Interviewer: The target is a TIR domain-containing protein from Pentapetalae: MDIEDNVSSSSSHPHWSYDVFLSFRGEDTRKSFVDHLYTTLHDKGIHAFRDDKELSRGKSISPELVKAIERSRFAVVIFSKNYADSSWCLEELTKIVECNKLRGQTLIPVFYSVDPSVVRKQKGSYGDAFAKHEENLKGSDESYKIQRWRDALKDAANISGFDVQHMEDG

The starting design is an 83-residue minibinder: DILELIVDVIEVLKEFREKIHKHNHDDDHDDDDDDDHDHEEIQKLLIQLFKAMQRLSNGGGNGEDDEKEIRELLREIRELLRQ

The predicted pose of the binder on its target:
């Protein structure tokens, strides 16, 4: 095997570690949709990053996670009912949108039983989530994050993507 | 199944980017017109694919037609990639 064929060291482009970075809210989507998507991608030889980060200890994403986002060819963001409740997911999204704009990373939004307009305009469950974020950061130096998160959601929701309707029994 | 469609789009994108990468590494003197034409055609089809995806995600009452268009575009792109 020719090392030069497998390493993109001949250009300024970064070395990709993953084909797909999956951004999702685990409590909404993991068992039914994300696990199936992950398995199907790997069955087709597509290397996906799926962080089992329910053990995350803070609202700031780690340097290792930042590298995983930056070194993924594509980012798939699965917008679900409670996605915006997590400041972790919103920080993740902000970095993903940054990579889309600055590094040409392809972003594929998936609207999982959530109308794209709800995400774009932060209405319904997303509106409820932002009401909480605004209350939590009221008067703090971090209040600027609210607008950054809203802008990231708007930008991501305006990108070509998929609408997945998931009907729960009951 | 929309999950299968998502996976198919990702697979096609990866295959195309790998074909471009291989082409640039093997390229020495003659960038055959056939290869350049195929890459341009695939890019045009990908643009159409993403437009159909945008219509599908926005909902417009014609989601079945958009899914059919996406599947046809994927078939055409795969045919070109396999040449």
């Amino acid at each position: 095997m020719d090392i030069e064929d497998n390493v993109s060291s001949s250009s300024s482009h970064p070395h990709w570690s993953y084909d797909v970075f999956l951004s999702f809210r685990g409590e909404d989507t993991r068992k039914s949709f994300v696990d199936h998507l992950y398995t199907t991608l790997h069955d087709k030889g597509i290397h996906a990053f799926r962080d089992d980060k329910e053990l995350s200890r803070g609202k700031s994403i780690s340097p290792e996670l930042v590298k995983a986002i930056e070194r993924s060819r594509f980012a798939v963001v699965i917008f679900s009912k409670n996605y915006a409740d997590s400041s972790w997911c919103l920080e993740e999204l902000t970095k993903i949108v940054e990579c889309n704009k600055l590094r040409g990373q392809t972003l594929i939004p998936v609207f999982y039983s959530v109308d794209p307009s709800v995400v774009r305009k932060q209405k319904g469950s997303y509106g409820d989530a932002f009401a909480k974020h605004e209350e939590n950061l009221k008067g703090s130096d971090e209040s600027y994050k609210i607008q950054r998160w809203r802008d990231a959601l708007k930008d991501a929701a305006n990108i070509s993507g998929f609408d997945v309707q998931h009907m729960e029994d009951g | 199944d929309i999950l299968e469609l998502i996976v198919d789009v990702i697979e096609v994108l990866k295959e195309f980017r790998e074909k471009i990468h291989k082409h640039n590494h093997d390229d020495d003197h003659d960038d055959d017109d056939d290869d350049d034409h195929d890459h341009e055609e695939i890019q045009k089809l990908l643009i159409q694919l993403f437009k159909a995806m945008q219509r599908l995600s926005n909902g417009g009452g014609n989601g079945e037609d958009d899914e059919k268009e996406i599947r046809e575009l994927l078939r055409e792109i795969r045919e070109l990639l396999r040449q």

Where do they meet?

Designer: The binder's first helix lies along a hydrophobic stretch including target L37, L41, F74 and F162, while its second meets the target's S160–G161 loop. All structures and outcomes here are predicted, not measured.

Interviewer: Take the binder substitutions L3M, E11Y, F50V and M53L.

Designer: L3 rests against target F33, H36, L37 and T40, E11 pairs with K44, F50 hydrogen-bonds through backbone to S160, and M53 covers S160 to F162. The design ranks worse. The T40 contact and salt bridge disappear, V50 hardly reaches S160, and L53 keeps only F162, suggesting a looser fit.

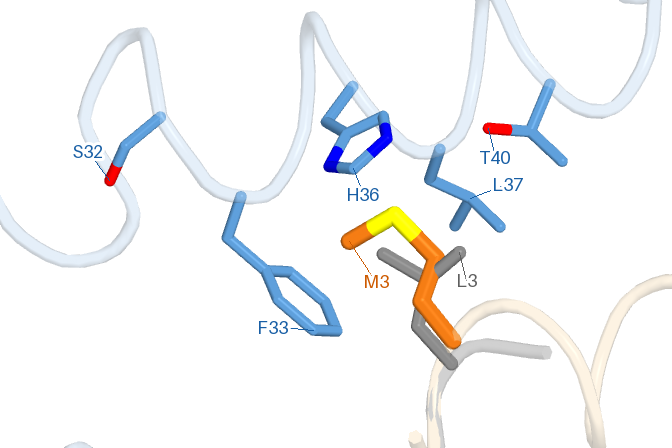
L3M near target F33, H36, L37 and T40, with the old side chain gray, the new orange and target residues blue. Here and below, any dashes link polar atoms that lie close in one sampled model; the text counts only contacts that most of the models share.

Interviewer: What about L56M with G63Y?

Designer: Neither original residue steadily touches the target. The ranking is essentially unchanged, so the start remains the incumbent. Both replacements graze target D163, and M56 also F162, probably too lightly to matter.

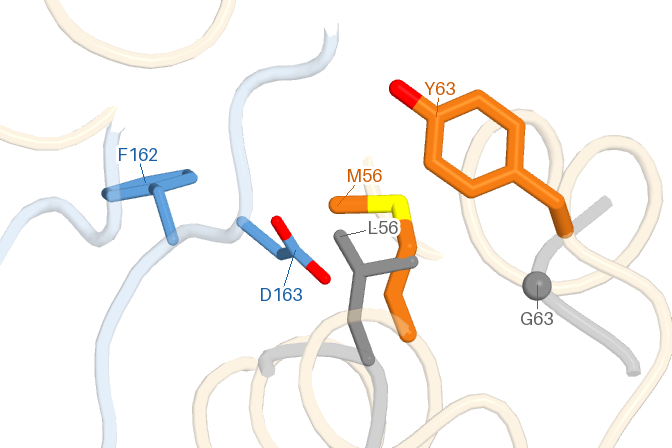
L56M and G63Y beside target F162 and D163.

Interviewer: And I2L, V9N, K14Y and L56M?

Designer: I2 and V9 lean on target F162, and L56 is free. K14 touches F74, forms a salt bridge with D19 and hydrogen-bonds to G45's backbone. The calculation strongly disfavors this design, leaving its placement uncertain. Removing K14's charge and making position 9 polar could both contribute.

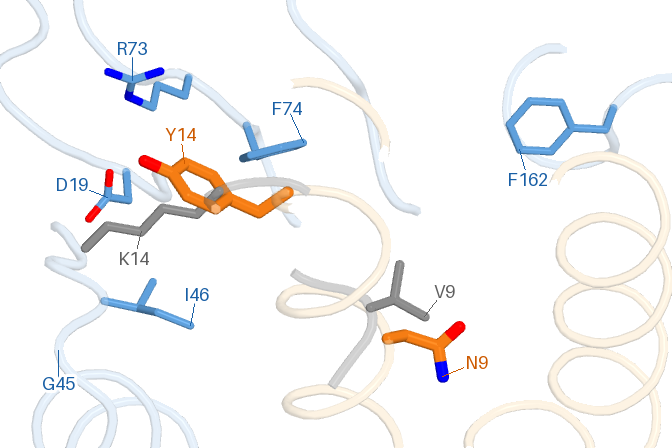
K14Y and V9N with target D19, G45, F74 and F162.

Interviewer: How do L13Y and F50L fare?

Designer: L13 touches target F74, and F50 lies on S160. The pair ranks worse. Y13 keeps F74, but L50 turns to F162 and loses the S160 hydrogen bond, while binder M53 also leaves S160. A poorer hold on that loop may be responsible.

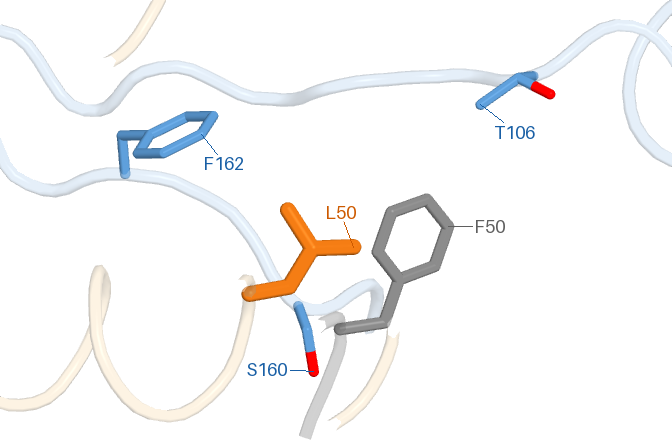
F50L near target T106, S160 and F162.

Interviewer: Suppose we take D8N and E11V.

Designer: Both acids form salt bridges with target K44. The calculation shows no clear preference. N8 only brushes K44, while V11 preserves E11's contact with I46. The bridges seem dispensable, perhaps because water competes for them.

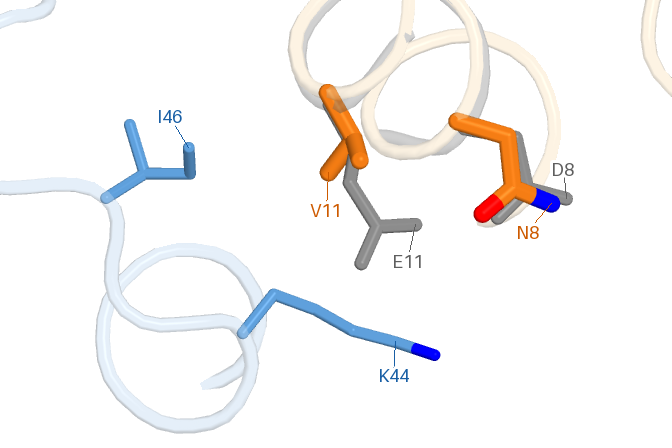
E11V and D8N beside target K44 and I46.

Interviewer: What happens with I2V, L3N, I6V and K14D?

Designer: I2 and I6 share target F162, L3 occupies the F33–L37 patch, and K14 pairs with D19. This ranks far worse, without a dependable binding arrangement. Smaller or polar side chains probably weaken the packing, and D14 could repel D19.

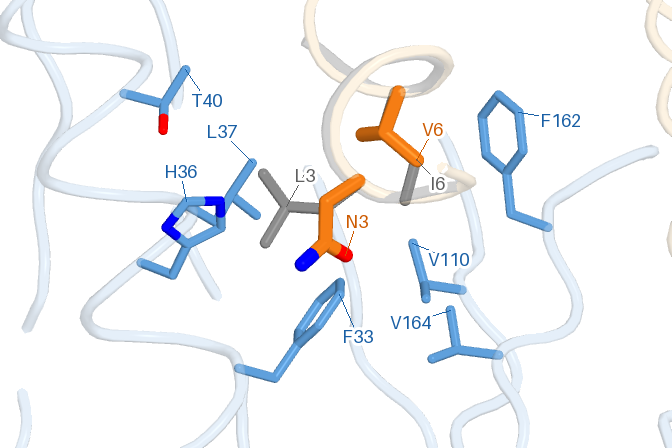
L3N and I6V with target F33, L37, V110 and F162.

Interviewer: Consider I6Y, V7E, K14Q and F50L.

Designer: I6 meets target V110 and F162, binder V7 meets T40, L41 and K44, and K14 and F50 hold D19 and S160 respectively. The combination is heavily disfavored, and its position is unresolved. Tyrosine may crowd the interface, and glutamate would put charge against hydrophobic L41.

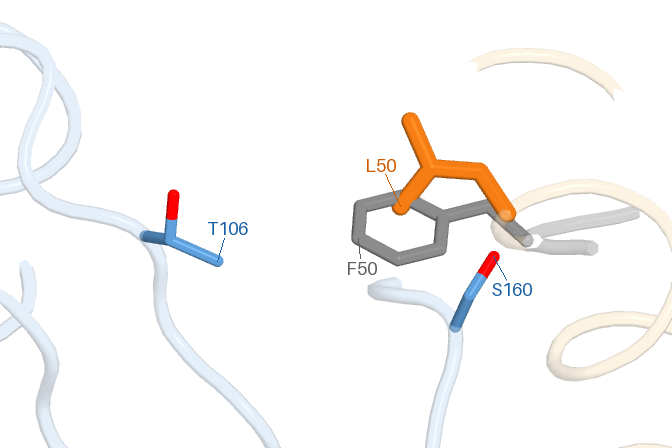
F50L laid onto the incumbent's pose, near target T106 and S160.

Interviewer: And L13A, K14N, L56F and S57R?

Designer: L13 and K14 share target F74, S57 touches G161, and L56 has no steady partner. The design ranks much worse, and no reliable complex emerges. Plausibly, F74 loses cover and D19 its partner, or the bulkier residues crowd the loop.

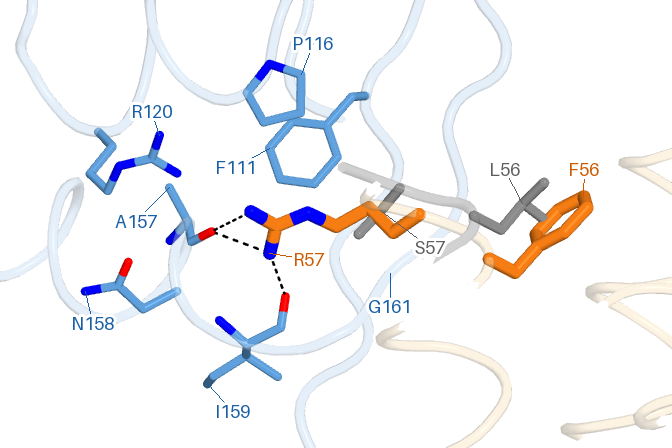
S57R and L56F near target F111, P116, N158 and G161.

Interviewer: What of L3G, L13Y, H25Y and S57Q?

Designer: L3 fills the patch around target F33, L13 meets F74, S57 meets G161, and H25 is uninvolved. The calculation disfavors it. The binder shifts: Q57 hydrogen-bonds to the backbone of target P109 and F111, and Y13 adds F162 and M167. But G3 scarcely touches its patch and binder I2 loses its contacts, which may outweigh those gains.

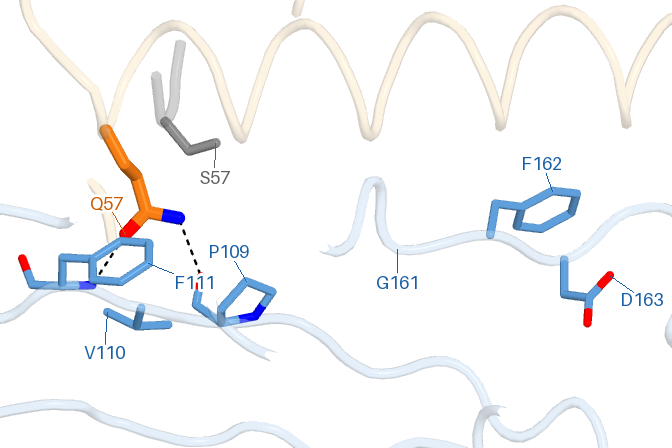
S57Q with target P109, V110, F111 and G161.

Interviewer: How about I10L, H21E, H25D and S57T?

Designer: I10 sits against target V20, L41 and I46, S57 touches G161, and neither histidine has a steady contact. This design ranks better and becomes the incumbent, carrying all its substitutions forward. L10 gives up I46 but reaches F74, V76 and I108. E21 hydrogen-bonds to W16 and pairs with R73, T57 meets F111, and D25 stays free. Fuller hydrophobic packing and the new charge pair may both help, but their effects aren't separated.

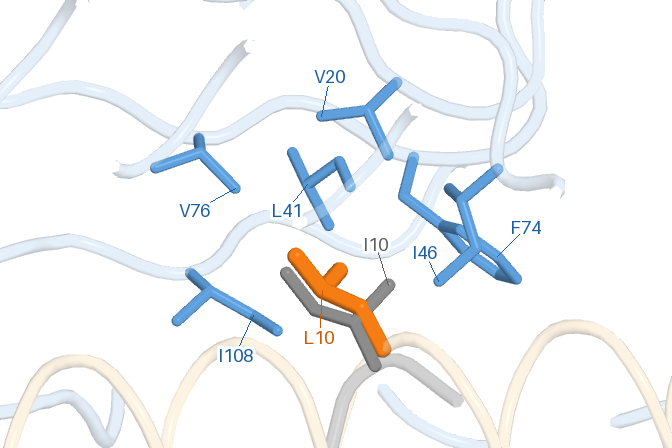
I10L among target V20, L41, I46, F74, V76 and I108.

Interviewer: From there, L3A and K14R?

Designer: L3 still spans target F33 to T40, and K14 engages D19 and G45. The result ranks far worse. A3 retains only H36, and R14 keeps the D19 salt bridge but loses the G45 hydrogen bond. Binder L10 also leaves L41. Preserving charge apparently cannot offset these losses.

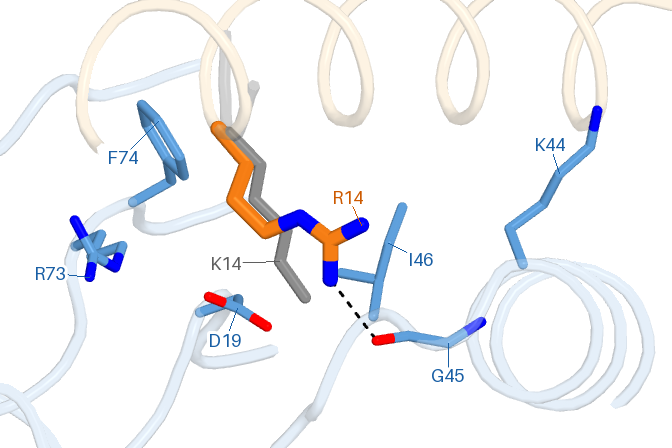
K14R near target D19, G45, R73 and F74.

Interviewer: And I6D with Q43L?

Designer: I6 lies against target V110 and F162, and Q43 hydrogen-bonds to the backbone of target V7. The pair is strongly disfavored, with no trustworthy placement. Burying aspartate among hydrophobic residues is probably costly, and leucine's side chain cannot hydrogen-bond.

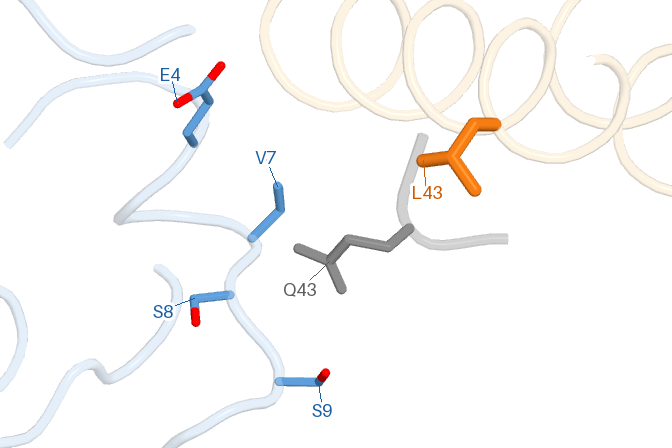
Q43L laid onto the incumbent's pose, near target E4, V7, S8 and S9.

Interviewer: Take V7I, L13F, F50L and K51Y.

Designer: Binder V7 touches target T40, L41 and K44, and L13 touches F74. F50 contacts target V7, T106, I108 and S160, while K51 rests on I3. The design ranks far worse, and the prediction cannot settle where it sits. Larger side chains may crowd the fit, though no contacts confirm that.

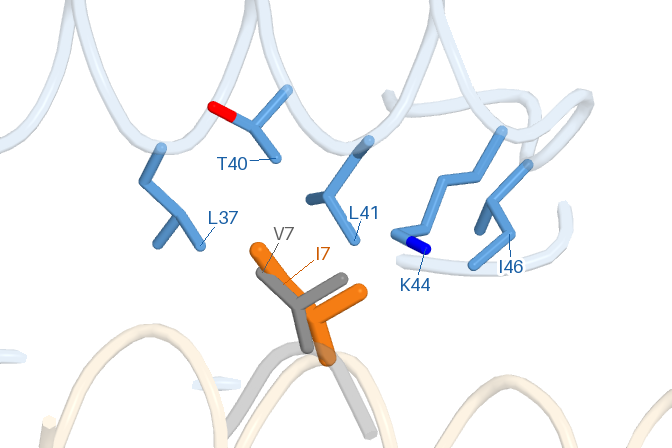
V7I with target L37, T40, L41 and K44.

Interviewer: What do L3Y and K14I do?

Designer: They replace the leucine on target F33, H36, L37 and T40 and the lysine holding D19 and G45. The calculation disfavors them by a wide margin. Y3 misses T40, and I14 touches D19, I46 and F74 without lysine's polar bonds. Binder E21 also loses its W16 hydrogen bond. Hydrophobic contact seems a poor replacement here.

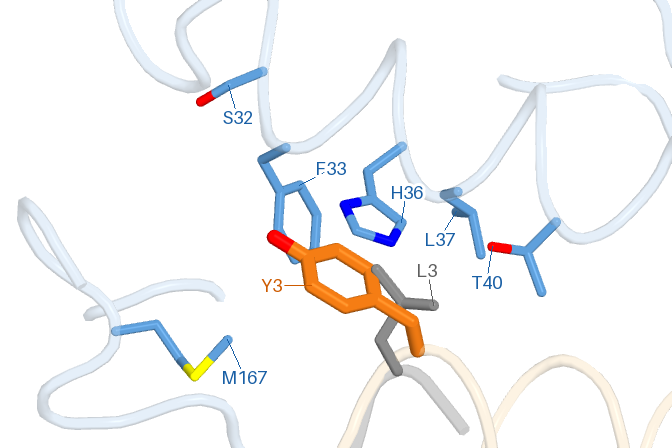
L3Y beside target F33, H36, L37 and T40.

Interviewer: And R17Q with L56M?

Designer: R17 touches target F74 and hydrogen-bonds to T106 and S8's backbone, while L56 has no steady contact. The calculation favors this design, making it the incumbent. Q17 lies against F74 and R73, hydrogen-bonding to the latter, and M56 stays free. Removing a positive charge near R73 may help, although neither substitution is tested alone.

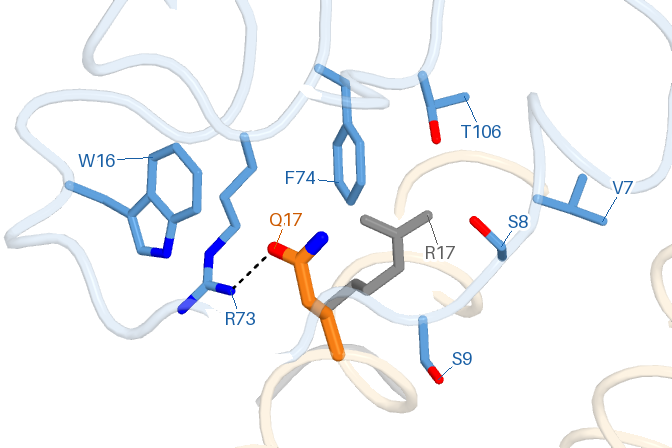
R17Q near target S8, R73, F74 and T106.

Interviewer: Which design is best overall?

Designer: That one, combining I10L, R17Q, H21E, H25D, L56M and S57T. It ranks far better than the start, with a confidently predicted interface: DILELIVDVLEVLKEFQEKIEKHNDDDDHDDDDDDDHDHEEIQKLLIQLFKAMQRMTNGGGNGEDDEKEIRELLREIRELLRQ

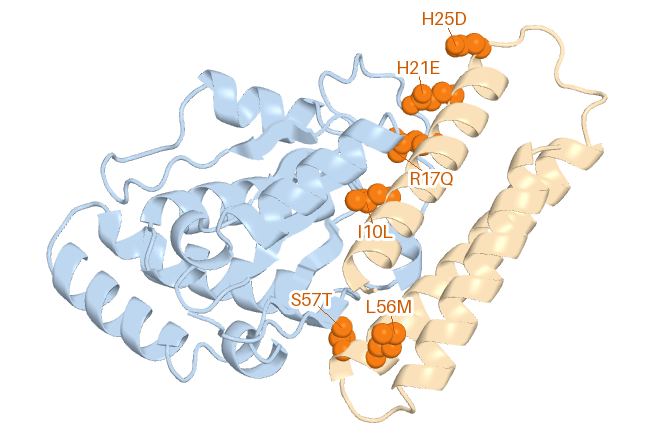
The final complex, target pale blue and binder pale orange, with side chains that differ from the start as orange spheres.

Interviewer: So what does this target want?

Designer: The predictions favor a row of aliphatic binder residues: I2 and I6 on target F162, L3 on the F33–L37 patch, V7 on L41, L10 reaching V76 and I108, and L13 on F74. Beside them, they favor lysine at 14 for target D19 and G45, and neutral Q17 with acidic E21 around R73. On the second helix, F50 and M53 cover the target's S160 loop, while the salt bridges to K44 appear optional.

The predictions argue against shrinking or enlarging L3, putting charge at 6 or 7, and replacing K14 or F50. Because substitutions always come in groups, each positional preference remains an inference.